Substitutions in a minibinder against a bacterial ANTAR domain-containing protein

The binder covers a mostly helical surface of a bacterial ANTAR domain-containing protein. A hydrophobic strip runs along this surface, with arginines at one end, serines and a glutamine at the other, and an aspartate on a neighbouring helix. All structures and changes in binding described here come from computation, not measurement.

Target sequence: MLRLDGDDMDRLVEEENRRMRRLRFIVDLARSVLMQSDLSIQEAYRIMEDAKKAALILFPDKEDVYDLIYAPRFKRIISGKFTMHGSYFGKN

Starting binder, 67 residues: SNALLEAWESLPPTILKALKNLPKKAKKSFKKRIIKRIESEKAATDDKDDKKALKKAKKKVNDLFDN

Predicted starting complex, target first:
């Protein structure tokens, strides 16, 4: 059995950092698309849901973190784009 | 690195479609940022396989946004 040492720990940290970079890339793309594309509300929700699925493939055990950090940002963008001229409650 | 190519290749089709449908100015700006990120990662690595993967990622990005 190989012993873990500082080099092994550095390798594990680097592998996690690579997965984090992939996650941030996917999330940044989804955010950009939600902000800049002409989407129906149904398309926007599908993109948000698909971004979450892709993120959880990278980090299956971090749904709570995703729902705390990234999901509210996407929901705020969607609500801002699809709020009627006035607001949610002031749709009228 | 290979992480960027893998992230690009694993993008959901809904996101890819929306990227293709971005307004022309937004596509140009977004493409420029992604290419800059790829070139920065190419410069940061000495691994020939990483450089090859990043070259492939650059081609895929160009293909998406140019047609």
């Amino acid at each position: 059995m190989l012993r873990l040492d500082g080099d092994d720990m550095d390798r594990l940290v680097e592998e996690e950092n690579r997965r984090m970079r992939r996650l941030r890339f996917i999330v940044d793309l989804a955010r950009s698309v939600l902000m800049q594309s002409d989407l129906s509300i149904q398309e926007a929700y599908r993109i948000m849901e698909d971004a979450k699925k892709a993120a959880l493939i990278l980090f299956p055990d971090k749904e709570d973190v995703y729902d705390l950090i990234y999901a509210p940002r996407f929901k705020r963008i969607i609500s801002g784009k699809f709020t009627m001229h006035g607001s949610y409650f002031g749709k009228n | 690195s290979n992480a960027l190519l893998e992230a690009w290749e694993s993008l959901p089709p809904t996101i890819l479609k929306a990227l293709k449908n971005l307004p022309k100015k937004a596509k140009k700006s977004f493409k420029k940022r992604i290419i800059k990120r790829i070139e920065s990662e190419k410069a940061a690595t000495d691994d020939k396989d990483d450089k090859k993967a990043l070259k492939k990622a650059k081609k895929k990005v160009n293909d998406l946004f140019d047609n």

In the starting model, the binder's first helix lies across target Arg18, Arg22, Phe25 and Leu29. The following loop and second helix cover target Leu29, Ala30, Val33, Ile47 and Asp50, and the third helix meets target Phe25, Leu29 and Ser32. Each trial makes substitutions in the working design, the best binder so far.

In trial 1, a quick pass on Glu6→Trp predicts a large loss of binding. Glu6, in the first helix, lies against target Arg22 and forms a salt bridge with it. Tryptophan removes the complementary charge and adds bulk, and either could be responsible. The variant cannot be placed reliably on the target, so its contacts are unknown, and Glu6 stays.

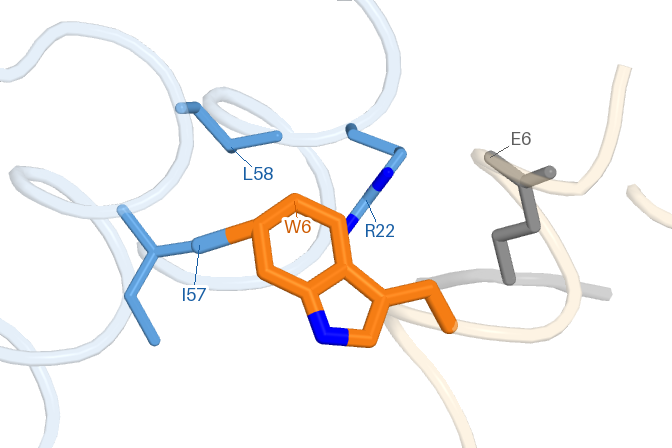
Glu6→Trp with target Arg22, Ile57 and Leu58, showing the old side chain in gray, the new one in orange and target residues in blue. Only one of the repeated predictions is pictured each time, with dashes for its possible hydrogen bonds; a bond that most other predictions lack is treated as absent in the text.

In trial 2, Leu4→Asp + Phe30→Met is predicted to reduce affinity relative to the working design. Leu4, in the first helix, rests against target Phe25. Aspartate gives up that contact, approaches the like-charged target Glu15 and pairs with target Arg22, while binder Glu6 loses its own bridge to that arginine. In the third helix, Met30 keeps the contact with target Ser32 but not Leu29. New polar contacts elsewhere apparently do not compensate. The pair is dropped, with neither substitution isolated as the cause.

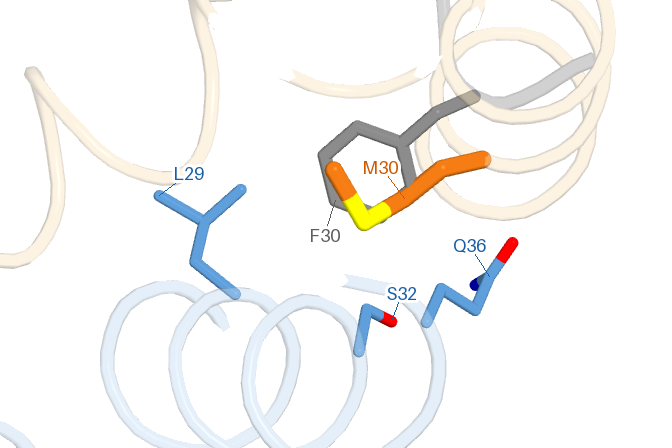
Phe30→Met with target Leu29, Ser32 and Gln36.

With Ala3→Pro + Leu22→Met present in trial 3, the binder's hold is expected to tighten greatly. Near the start of the first helix, where proline is generally well tolerated, position 3 shifts from target Arg18 and Arg22 to Arg18 and Arg21. In the loop after the second helix, Met22 keeps leucine's contact with target Gln36 but leaves Ser37. Target Arg18 gains a backbone hydrogen bond with binder Ser1 and a salt bridge with binder Glu6, and binder Arg33 pairs with target Asp28. A better-seated amino terminus may explain the gain, although the two substitutions cannot be separated. Both enter the working design.

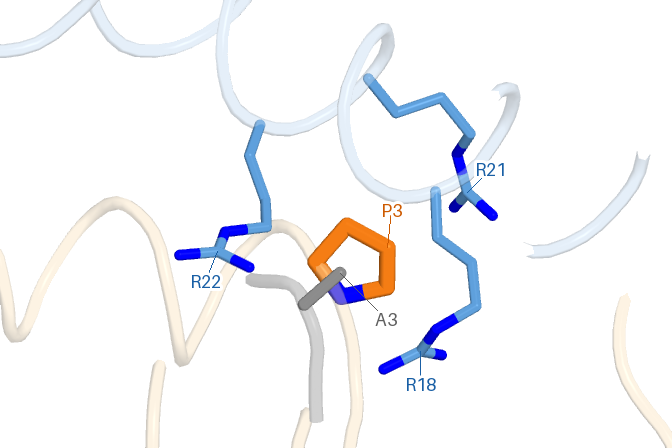
Ala3→Pro with target Arg18, Arg21 and Arg22.

In trial 4, a first look at Phe30→Val suggests that it helps predicted binding. The phenylalanine lies against target Leu29 and Ser32, whereas valine only grazes these and Gln36. Binder Leu19 and Ile34 now close against target Leu29, so removing the ring may let its neighbours fit the hydrophobic strip better. Val30 is carried forward.

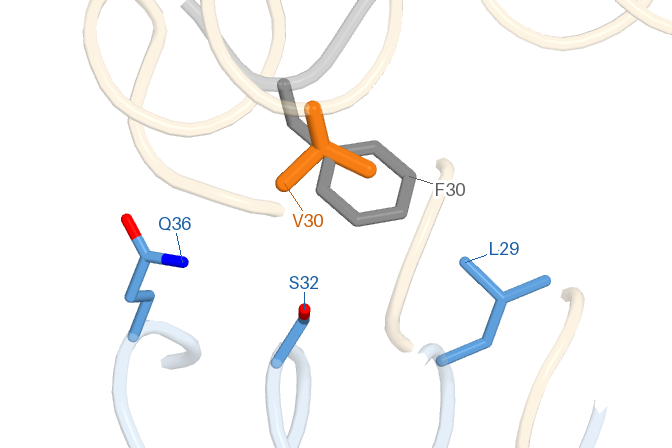
Phe30→Val with target Leu29, Ser32 and Gln36.

In trial 5, Ser40→Ala is predicted to preserve the affinity of the working design. Neither side chain makes a lasting target contact from this third-helix position, so the hydroxyl appears dispensable. The substitution is not adopted.

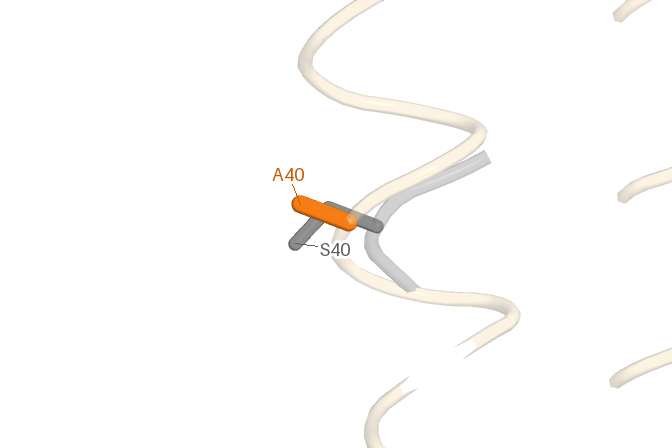
Ser40→Ala, with no target residue near enough to draw.

When Leu19→Val + Ile34→Asn is present in trial 6, the modelled hold loosens. In the second helix, Val19 still reaches target Leu29 and Val33, as leucine does. In the third, Ile34 covers target Phe25 and Leu29, but asparagine merely brushes Phe25. A polar amide is a poor match for this nonpolar patch and is a plausible cause, though the shorter Val19 may contribute. Both are discarded.

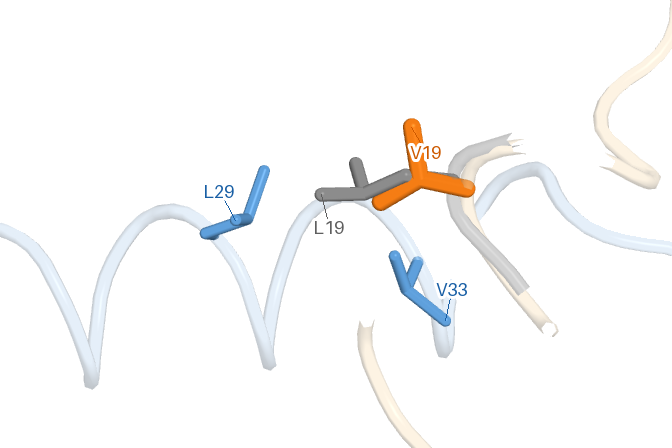
Leu19→Val with target Leu29 and Val33.

In trial 7, a quick calculation on Ile34→Val + Arg37→Gln suggests little change in binding. Val34 keeps target Phe25 but loses Leu29, and position 37, a turn further along, skims target Phe25 before and after. Binder Glu41 gains a salt bridge with target Arg21. A smaller residue at position 34 thus seems tolerable if it stays hydrophobic, at least in this pairing. The working design is unchanged.

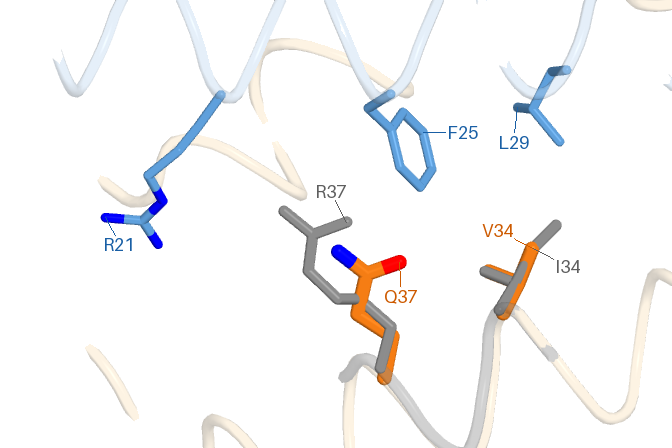
Ile34→Val + Arg37→Gln with target Arg21, Phe25 and Leu29.

In trial 8, Arg37→Gln alone is predicted to leave affinity about level with the working design. Both side chains make only glancing contact with target Phe25. Binder Glu6 loses its bridge to target Arg18, while binder Arg33 moves away from the like-charged target Arg31, changes that may offset each other. Arg37 stays.

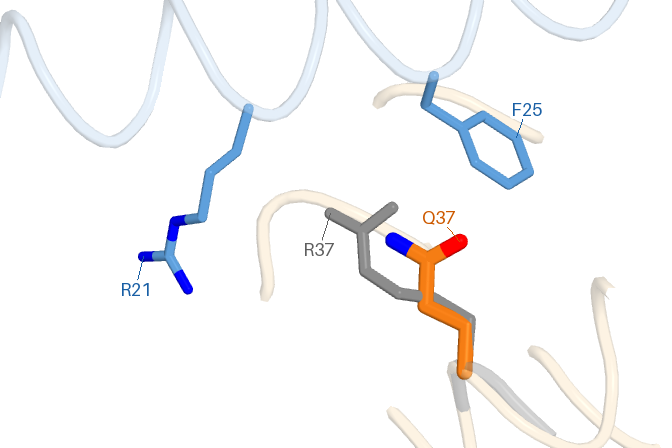
Arg37→Gln with target Arg21 and Phe25.

With Phe65→Leu in trial 9, the binder's grip is expected to hold. Neither residue at this fourth-helix position engages the target consistently, which probably explains the indifference. Phe65 is retained.

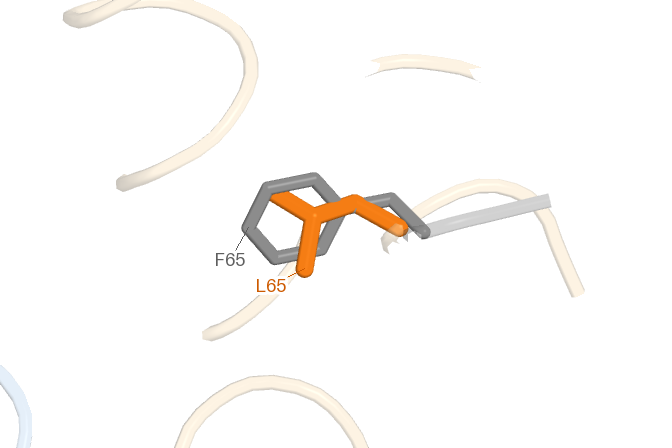
Phe65→Leu, with no target residue in drawing range.

In trial 10, Leu16→Lys seems neutral for computed binding. Although the second helix forms part of the interface, position 16 has no stable target contact with either residue, so the new charge presumably avoids the hydrophobic strip. Binder Ile15 gains a contact with target Leu29 without evident benefit, and the lysine is not kept.

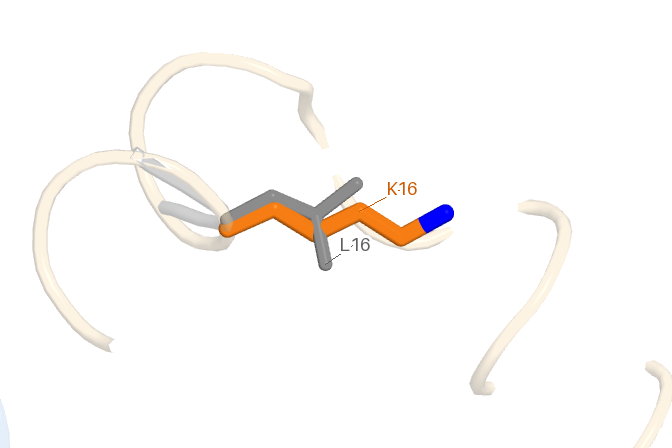
Leu16→Lys, with no target residue close enough to show.

In trial 11, Pro23→Gln is predicted to reduce affinity sharply compared with the working design. Pro23, in the loop between the second and third helices, lightly brushes target Gln36, Ser37 and Asp38, while glutamine has no lasting contact. Binder Arg37 also comes near the like-charged target Arg24. These changes hardly explain so large a loss; the rigid proline may instead shape the turn that positions both helices. Pro23 stays.

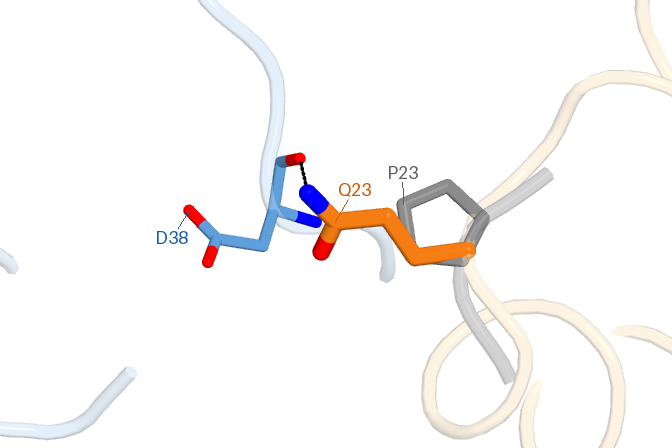
Pro23→Gln with target Asp38, the old binder superimposed on the new pose.

Given Ala18→Gly + Ile38→Val in trial 12, the modelled hold stays about the same. Without a methyl group, position 18 in the second helix loses target Val33 but keeps its backbone hydrogen bond to target Ser37, which may matter more. Position 38, in the third helix, has no persistent contact either way. Binder Ile15 trades target Ile47 for Leu29 and Ala51, and binder Met22 leaves target Gln36. Neither substitution is adopted.

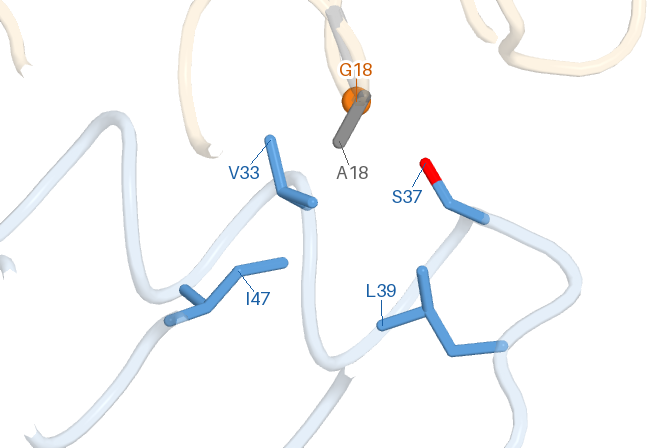
Ala18→Gly with target Val33, Ser37, Leu39 and Ile47.

In trial 13, a quick pass on Ile15→Val + Ala26→Ile points to weaker predicted binding. Ile15 reaches from the second helix to target Ala30 and Ile47, whereas valine, one carbon smaller, only grazes target Val33 and Ile47. Position 26, in the third helix, meets target Gln36 with either side chain, while binder Met22 loses that contact. Poorer filling of the space between the target helices is a likely reason, but the added bulk at position 26 cannot be excluded. The pair is dropped.

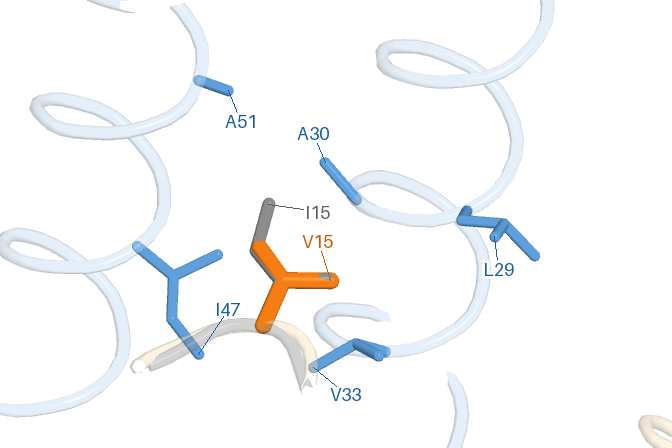
Ile15→Val with target Leu29, Ala30, Val33, Ile47 and Ala51.

In trial 14, Lys55→Arg + Leu64→Tyr is predicted to roughly match the working design in affinity. Both fourth-helix positions lack stable target contacts before and after. Hydrophobic contacts shuffle elsewhere: target Leu29 loses binder Trp8 and gains binder Ile15, and binder Leu11 moves from target Ile26 to Phe25. Neither substitution is kept.

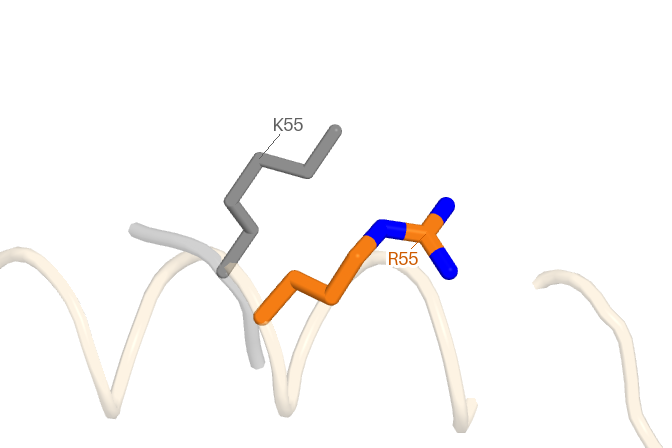
Lys55→Arg, with no target residue near enough to draw.

With Leu5→Tyr in place in trial 15, the hold is expected to remain steady. Unlike its first-helix neighbours Leu4 and Glu6, position 5 does not engage the target, and the aromatic ring finds no partner there. Leu5 is retained.

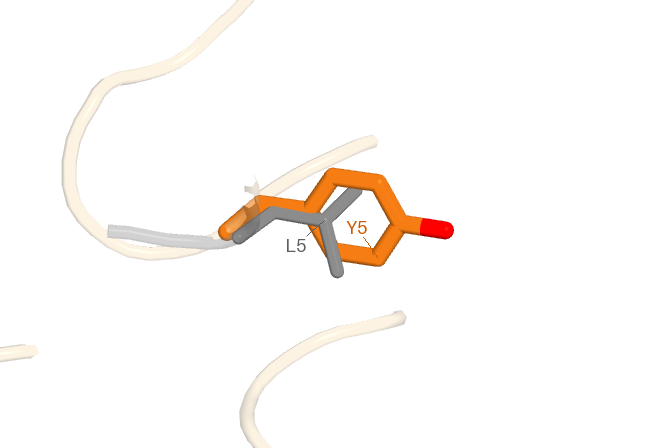
Leu5→Tyr, with no target residue in drawing range.

In trial 16, a brief calculation on Lys48→Pro suggests no appreciable effect on binding. Proline can disrupt a helix, but this fourth-helix position has no regular target contact with either residue, so any distortion may stay local. The substitution is not adopted.

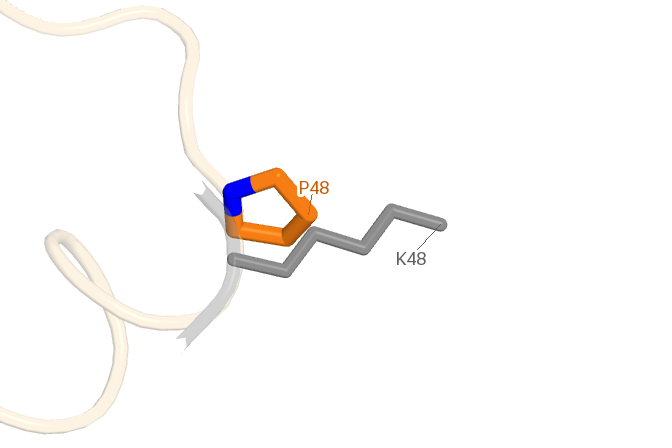
Lys48→Pro, with no target residue close enough to show.

The best design overall carries Ala3→Pro + Leu22→Met + Phe30→Val. It is predicted to bind far better than the starting binder, and its interface is modelled with confidence.

Final sequence: SNPLLEAWESLPPTILKALKNMPKKAKKSVKKRIIKRIESEKAATDDKDDKKALKKAKKKVNDLFDN

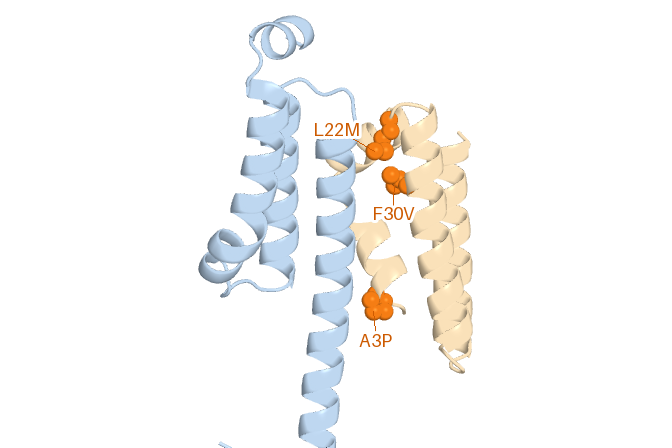
The final complex, with the target in pale blue, the binder in pale orange and the side chains that differ from the start as orange spheres.

The predictions favor a binder that covers target Phe25, Ile26, Leu29, Ala30, Val33 and Ile47 with nonpolar side chains, here binder Leu4, Ala7, Trp8, Leu11, Ile15, Leu19 and Ile34. Fit appears to matter more than size, since valine outperforms phenylalanine at position 30. Polar contacts frame this core: binder Glu6 pairs with target Arg18 and Arg22, binder Arg33 with target Asp28 and Ser32, binder Thr14 with target Asp50, and binder Ala18, through a backbone hydrogen bond, with target Ser37. Binder Pro3 and Met22, at opposite ends of the site, are favored as a pair.

The predictions argue most strongly against replacing the binder's acidic Glu6 with tryptophan or its loop Pro23 with glutamine. On the weaker evidence of paired substitutions, they also disfavor an acid at position 4, a polar residue at position 34 and a shorter side chain at position 15. The substitutions tried away from the interface, including all those in the fourth helix, offer no predicted gain.